# Reading a nanobody interface on a cupin protein

A tryptophan sits in a loop of our target, a bacterial cupin domain-containing protein, with an aspartate on one side and a histidine on the other. Our binder is a nanobody that faces this loop. Every structure and outcome here is computed, not measured.

Target sequence: MRVTRIYTGDDGKTHAEEYDVPLTSQRGATELSDPVDVASVQFRRTSPDYFIDWHTAPRRQYVITLAGESEVEIGDGSVIRLHPGHILLAEDTTGQGHISRAVGVDDRISIFLPLVEQ

Starting nanobody: QVQLVESGGGVVQPGRSLRLSCAASGFTVGDLNMGWYRQAPGKQRELVARIIPYDDDINYADSVKGRFTISRDNSKNTMYLQMNSLKPEDTAVYYCAAIEIDSDGVAEQHWGQGTQVTVSS

Folding the sequences together gives this model.
Amino acid sequence: MRVTRIYTGDDGKTHAEEYDVPLTSQRGATELSDPVDVASVQFRRTSPDYFIDWHTAPRRQYVITLAGESEVEIGDGSVIRLHPGHILLAEDTTGQGHISRAVGVDDRISIFLPLVEQ
Amino acid sequence: QVQLVESGGGVVQPGRSLRLSCAASGFTVGDLNMGWYRQAPGKQRELVARIIPYDDDINYADSVKGRFTISRDNSKNTMYLQMNSLKPEDTAVYYCAAIEIDSDGVAEQHWGQGTQVTVSS
């Protein structure tokens, strides 16, 4: 189960890494991760006109794309595609941030899950 | 309503200086992510400088580091861009922008109308 994490590097720019969620427990036919506490769940429908230039994440949050497509441009100019089934962990709460834009002509359906602050 | 009005653009010779102003209304300068962007003819709009209110974090494009300085004056509700040692490649329409992020984490982008800066020999 792949997650793309974006974060602020030492250069003040957004970097990305990809990792697989550790599924450390098994109960019968089900493998589980350790639970992650979230503060809320927010459901969003976003039009294909969506574009926000360089900005930081307002808080640490998961963004899960269910339908439609968007992209995130980061500090080195590389682009992350947010397709259906994609899981983003946005942690670039300082620095340059990233650009967000819609792709295609369809509405994006997504879920935002802010993490509990530790 | 967030409104942004740029001023201070003009035509100058290389090596000269200009100071751009962005008068803000509908919010307090210092509460939102703000920045200066520029767009040269036939090119995409690019970040020049920005300031984040969280830690007064400031970022500059590599092409302007050491020459440009972003600042703000809360008493005048105005953001500035001091542009020194101007080069012909700095020629562009300059925009100020503010990104309003509400308590639900939804971002909206606001732009000024732009001010032309022309650096010509």
């Amino acid at each position: 189960m792949r997650v793309t994490r974006i974060y602020t590097g030492d250069d003040g720019k957004t970097h990305a890494e990809e990792y697989d969620v550790p599924l450390t427990s098994q109960r019968g036919a089900t493998e589980l991760s350790d639970p992650v506490d979230v503060a809320s769940v927010q459901f969003r429908r976003t039009s294909p006109d969506y574009f926000i230039d360089w900005h930081t994440a307002p808080r640490r949050q998961y963004v899960i794309t269910l339908a439609g497509e968007s992209e995130v441009e980061i500090g080195d100019g590389s682009v992350i595609r947010l397709h259906p089934g994609h899981i983003l962990l946005a942690e670039d709460t300082t620095g340059q941030g990233h650009i967000s834009r819609a792709v295609g002509v369809d509405d994006r359906i997504s879920i935002f899950l802010p993490l509990v602050e530790q | 309503q967030v409104q942004l009005v740029e001023s201070g653009g003009g035509v100058v010779q290389p090596g000269r200086s200009l100071r751009l102003s962005c008068a803000a209304s509908g919010f307090t300068v210092g509460d939102l992510n703000m920045g200066w962007y520029r767009q040269a003819p036939g090119k995409q709009r690019e970040l020049v400088a920005r300031i984040i209110p969280y830690d007064d974090d400031i970022n500059y494009a590599d092409s302007v580091k050491g020459r440009f300085t972003i600042s703000r004056d809360n008493s005048k509700n105005t953001m500035y861009l001091q542009m020194n040692s101007l080069k012909p490649e700095d020629t562009a329409v300059y925009y100020c922008a503010a990104i309003e992020i509400d308590s639900d984490g939804v971002a909206e982008q606001h732009w000024g109308q732009g001010t032309q800066v022309t650096v010509s020999s």

Numbering runs sequentially along each chain and follows no antibody scheme. Each design is compared with the parent, meaning the best design so far.

## Design 1

Q: Does changing the binder's Asp104 to Ser and Gln109 to Leu help or harm binding?

A: It harms predicted binding. In the parent, these CDR3 residues make hydrogen bonds: Asp104 through its backbone to target Gln42 and Arg59, and Gln109 to the backbone of target Asp53. The variant has no reliable pose, and neither substitution can be blamed alone.

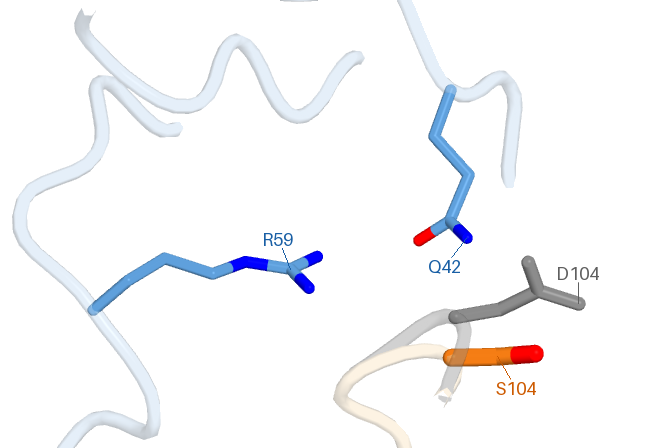
Asp104 to Ser near target Gln42 and Arg59, with the old side chain gray, the new one orange and target residues blue. Throughout, dashed lines are the polar contacts of just the one model drawn; the discussion ignores those that don't recur across predictions.

## Design 2

Q: Weaker or stronger: the binder with Ile58 to Thr, Ser103 to Pro and Gly105 to Glu?

A: Weaker, as modelled, with its placement uncertain. Ile58 in CDR2 has no lasting contact, but the backbones of Ser103 and Gly105 hydrogen-bond to target Arg59 and Arg44, respectively. Adding proline and removing glycine may restrict this stretch of CDR3.

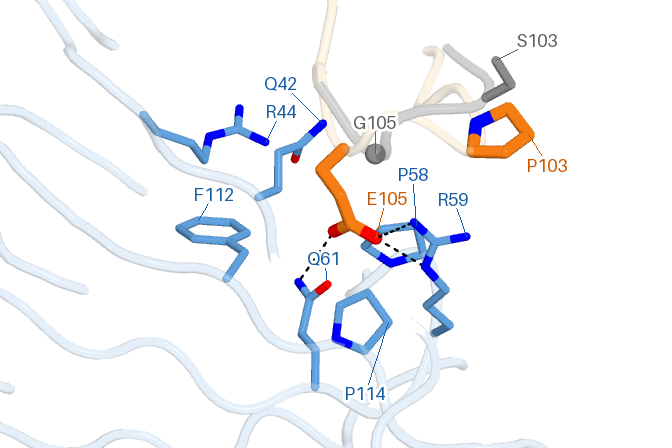
Ser103 to Pro and Gly105 to Glu near target Arg44, Pro58 and Arg59.

## Design 3

Q: Do Arg50 to Asp, Tyr54 to Phe and Ile99 to Trp reduce the binder's affinity?

A: Yes, predicted affinity decreases, and no clear pose emerges. The parent's Ile99 rests against target Ile52, Asp53 and His55, where tryptophan may be too bulky. Binder Arg50 only grazes target Trp54, though reversing its charge could also matter.

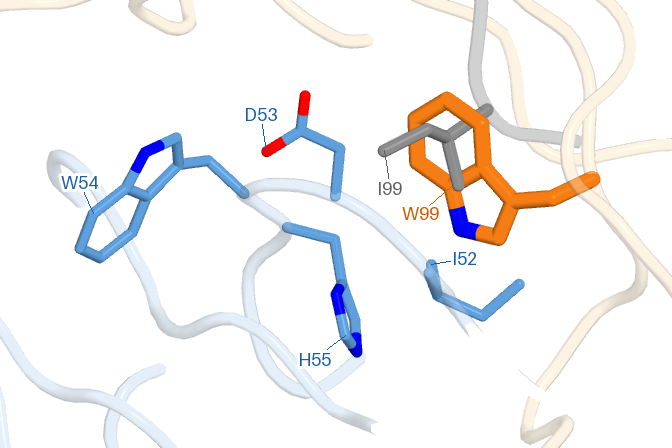
Ile99 to Trp beside target Ile52 through His55.

## Design 4

Q: Up, down or flat: where does binding go with the binder's Tyr54 to Asp and Ile99 to Met?

A: Down, in the prediction. Flexible methionine may fit the target loop less well than branched isoleucine, or the new CDR2 charge may be unwelcome. Without a dependable pose, both remain guesses.

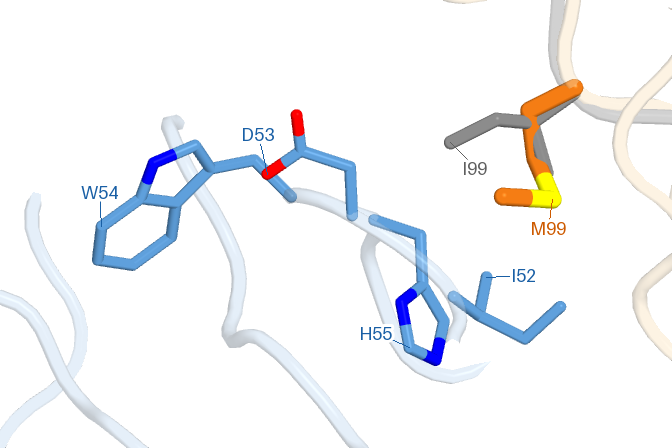
Ile99 to Met beside target Ile52 through His55.

## Design 5

Q: Could Ala107 to Arg cost the binder some of its grip?

A: Yes, the modelled grip loosens, and the pose becomes uncertain. This CDR3 alanine lies against target Ile52, a nonpolar contact that probably accommodates a methyl group better than a long, charged chain.

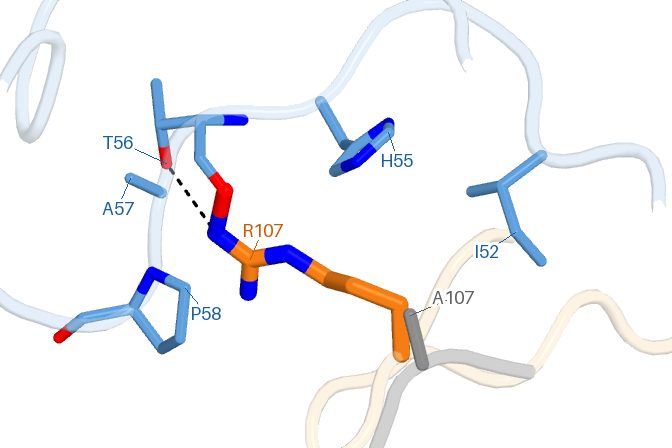
Ala107 to Arg near target Ile52, His55 and Pro58.

## Design 6

Q: Does the binder's Tyr54 to Ile improve binding, or is it a liability?

A: It is a predicted liability. Tyr54, in CDR2, has no consistent partner, and the variant cannot be placed reliably, so contacts do not explain the loss.

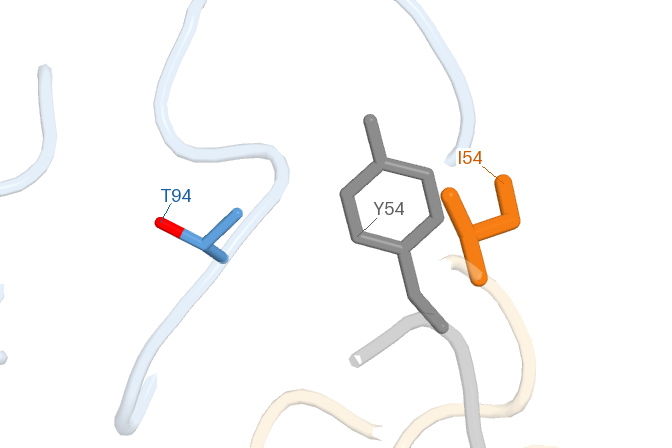
Tyr54 to Ile near target Thr94.

## Design 7

Q: Plainly, does the binder's Asn59 to Ser help or harm?

A: Neither, really, by prediction. Asn59 in CDR2 only brushes target Gln96, and serine makes no regular contact, so little seems at stake. The starting nanobody remains the parent.

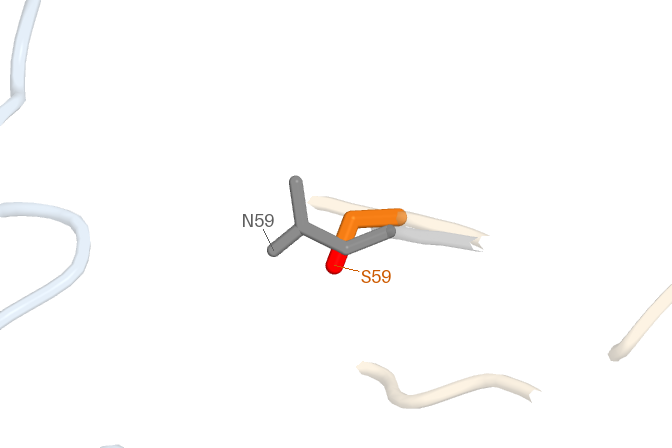
Asn59 to Ser, with the old binder laid onto the new pose and no target residue close enough to draw.

## Design 8

Q: Is the binder weaker or stronger with Asp104 to Thr and Val106 to Thr?

A: It is predicted to be weaker, with no settled pose. Branched threonine might disturb the backbone hydrogen bonds at 104, while at 106 it adds polarity where valine lightly meets target Gln42 and Arg44.

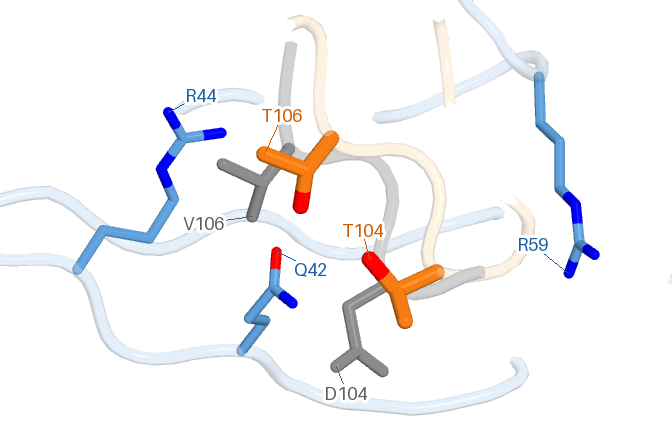
Asp104 to Thr and Val106 to Thr near target Gln42, Arg44 and Arg59.

## Design 9

Q: Do Asp104 to Lys and Ala107 to Met lower the binder's affinity?

A: Yes, computed affinity falls. Lysine brings positive charge near target Arg59, and methionine adds bulk against target Ile52. Repulsion and crowding are plausible, but there is no trustworthy pose to check.

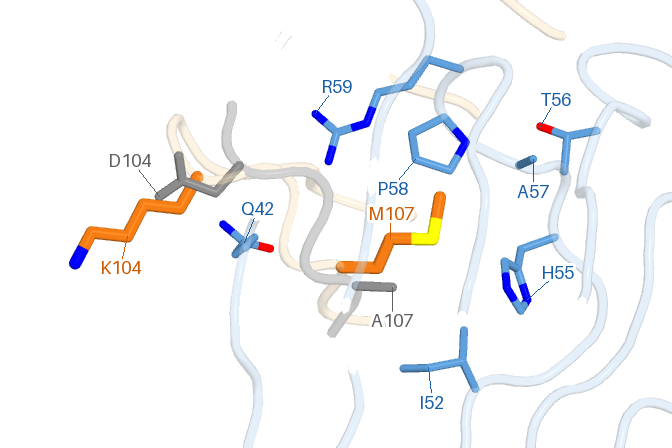
Asp104 to Lys and Ala107 to Met near target Ile52, His55 and Arg59.

## Design 10

Q: Up, down or flat: how do the binder's Ile99 to Tyr and Gln109 to Lys affect binding?

A: Down, as computed, with the pose unresolved. Tyrosine may crowd the target loop where isoleucine fits, and lysine may not preserve glutamine's hydrogen bond to the backbone of target Asp53.

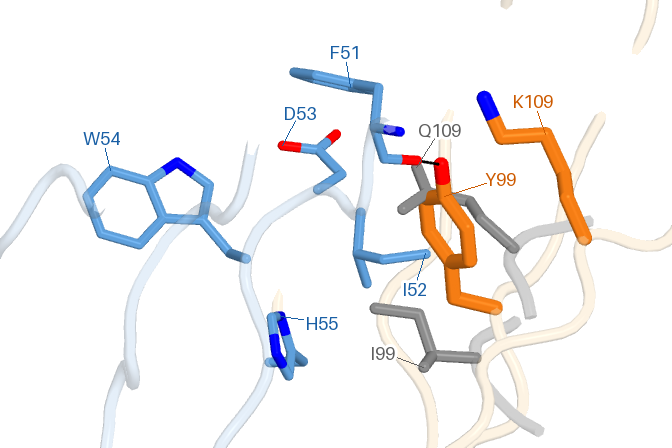
Ile99 to Tyr and Gln109 to Lys beside target Phe51 through His55.

## Design 11

Q: Could Tyr54 to Phe and Ile99 to Val loosen the binder's grip?

A: No, the predicted grip tightens, and this becomes the parent. Lacking tyrosine's hydroxyl, Phe54 settles against target Gly12, Gly95 and Gln96; glycines let a flat ring approach the backbone. The smaller Val99 keeps isoleucine's partners.

Elsewhere, binder Tyr37 gains contact with target Phe51, and binder Ala107 with target His55, while CDR3 loses its backbone hydrogen bonds to target Gln42 and Arg44. Neither substitution earns sole credit, and Phe54 also appears in the weaker Design 3, so its company matters.

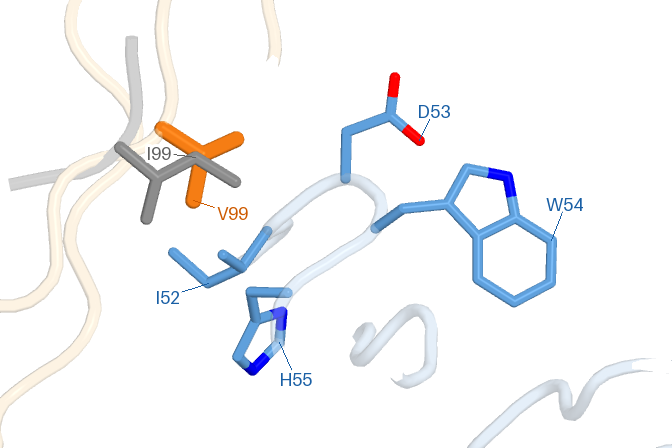
Ile99 to Val beside target Ile52 through His55.

## Design 12

Q: Is the binder's Asn33 to Met an improvement or a liability?

A: It improves modelled binding and is carried forward. This CDR1 position trades a hydrogen bond to the backbone of target Trp54 for packing against target Asp53, and binder Ile52 now reaches target Gln96. In this parent, the added packing apparently outweighs the lost bond.

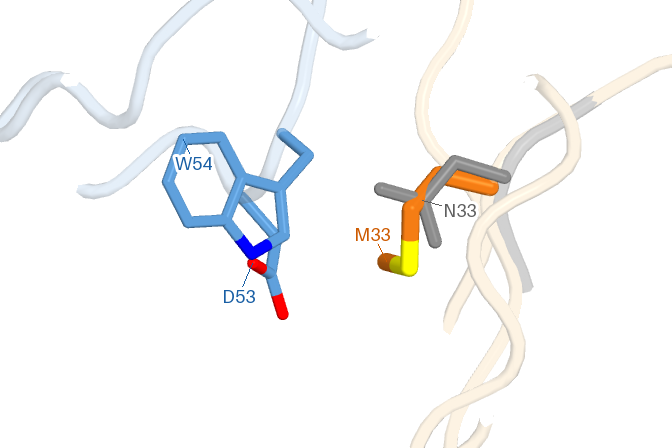
Asn33 to Met beside target Asp53 and Trp54.

## Design 13

Q: Do Asp55 to Asn and Gly105 to Asp help or harm the binder?

A: They help predicted binding, and both are kept. Where glycine hardly reaches the target, Asp105 lies against target Pro58 and Arg59 and forms a salt bridge with that arginine. Binder Asp104 loses its backbone hydrogen bond to the same residue. Charge pairing is a likely explanation, although position 55 in CDR2, without a stable contact before or after, could contribute indirectly.

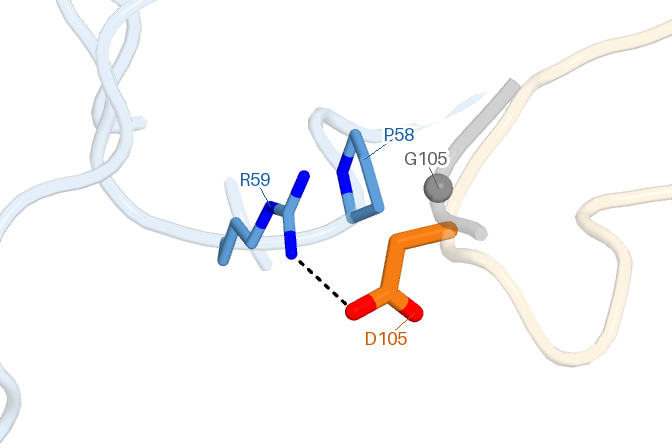
Gly105 to Asp beside target Pro58 and Arg59.

## Design 14

Q: Weaker or stronger: the binder with Ile52 to Ser, Val99 to Leu and Glu108 to Arg?

A: Far weaker in the prediction, with no convincing pose, so the parent stays. Serine probably forfeits the packing of binder Ile52 against target Trp54 and Gln96, and leucine may fit poorly in valine's place. Glu108 only skims target Ile52, but its charge reversal remains a suspect too.

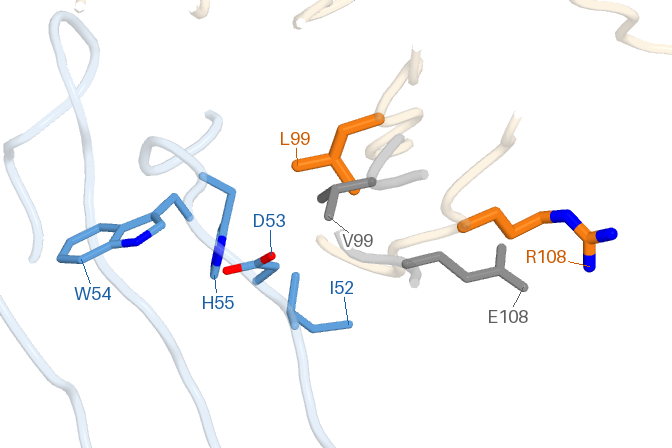
Val99 to Leu and Glu108 to Arg beside target Ile52 through His55.

## Design 15

Q: Do Met33 to Asn, Pro53 to Thr and Gln109 to Met reduce the binder's affinity?

A: No, predicted affinity increases, and all three pass into the parent. Asn33 gives up methionine's packing against target Asp53 and Trp54 and recovers its hydrogen bond to the Trp54 backbone. Met109 loses glutamine's hydrogen bond but lies along target Phe51, Ile52 and Asp53, a partly greasy surface that may suit it.

Binder position 53 has no persistent contact either way, and Val99 loses touch with target Ile52 and His55. Because the substitutions arrive together, this does not show that asparagine beats methionine at 33.

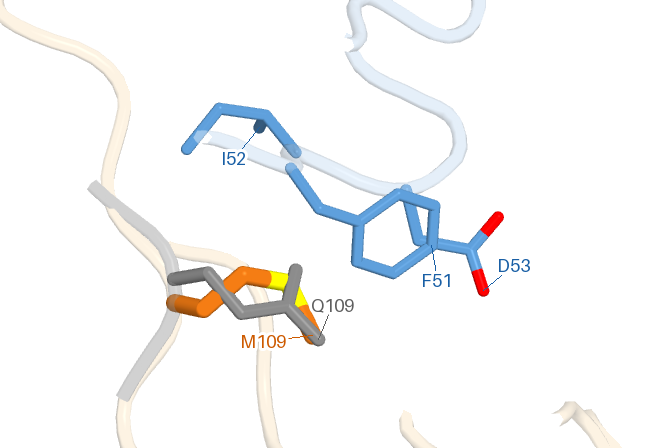
Gln109 to Met beside target Phe51, Ile52 and Asp53.

## Design 16

Q: Up, down or flat: what do the binder's Ile52 to Leu and Ile101 to Leu do to binding?

A: About flat, as modelled, so the parent stays. Leu52 keeps contact with target Trp54 but not Gln96, and Leu101 still meets target Pro58. Both sites seem to tolerate a similarly sized hydrophobic residue.

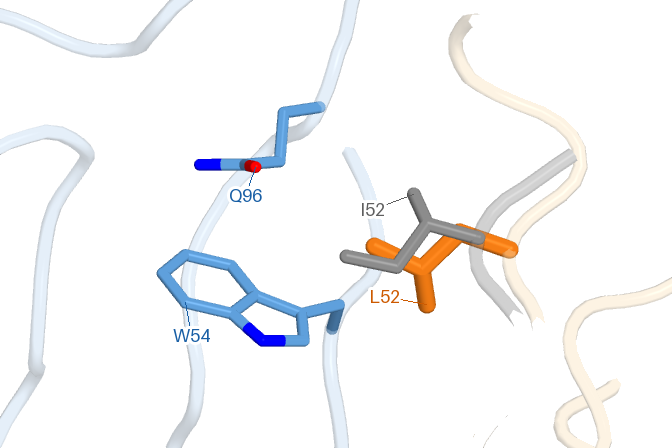
Binder Ile52 to Leu beside target Trp54 and Gln96.

## What this target wants

The best overall is Design 15, predicted to bind far better than the start. It carries Pro53 to Thr, Tyr54 to Phe, Asp55 to Asn, Ile99 to Val, Gly105 to Asp and Gln109 to Met.

Final nanobody: QVQLVESGGGVVQPGRSLRLSCAASGFTVGDLNMGWYRQAPGKQRELVARIITFNDDINYADSVKGRFTISRDNSKNTMYLQMNSLKPEDTAVYYCAAVEIDSDDVAEMHWGQGTQVTVSS

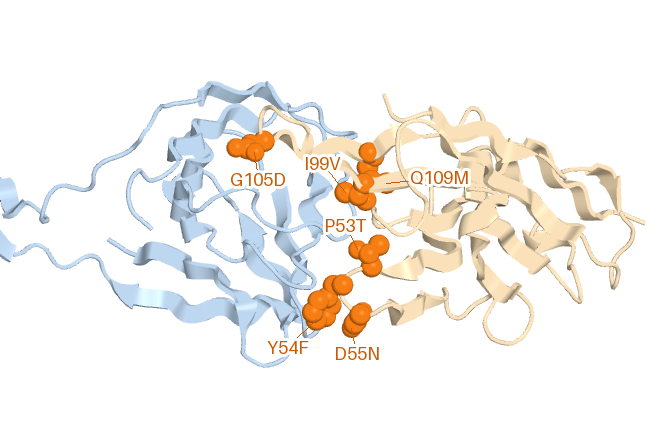
The final complex, with the target pale blue, the binder pale orange and side chains that differ from the start as orange spheres.

The predictions favor nonpolar packing along the target's loops. In CDR2, that means Phe54 against target Gly12, Gly95 and Gln96, and isoleucine or leucine at 52 against target Trp54. In CDR3, it means compact Val99 and Ala107, isoleucine or leucine at 101 against target Pro58, and Met109 along target Phe51 through Asp53.

They also favor partners for the target's charges. Binder Asp105 pairs with target Arg59, while target Asp53 takes a salt bridge from binder Arg50 and a hydrogen bond from framework Tyr37. Binder position 33 can serve through either asparagine's hydrogen bond or methionine's packing.

On the binder, the predictions argue directly against arginine at 107 and isoleucine at 54. More tentatively, because these substitutions come in groups, they discourage large side chains at 99, replacing Arg50 or Asp104, serine at 52, and proline at 103 alongside glutamate at 105.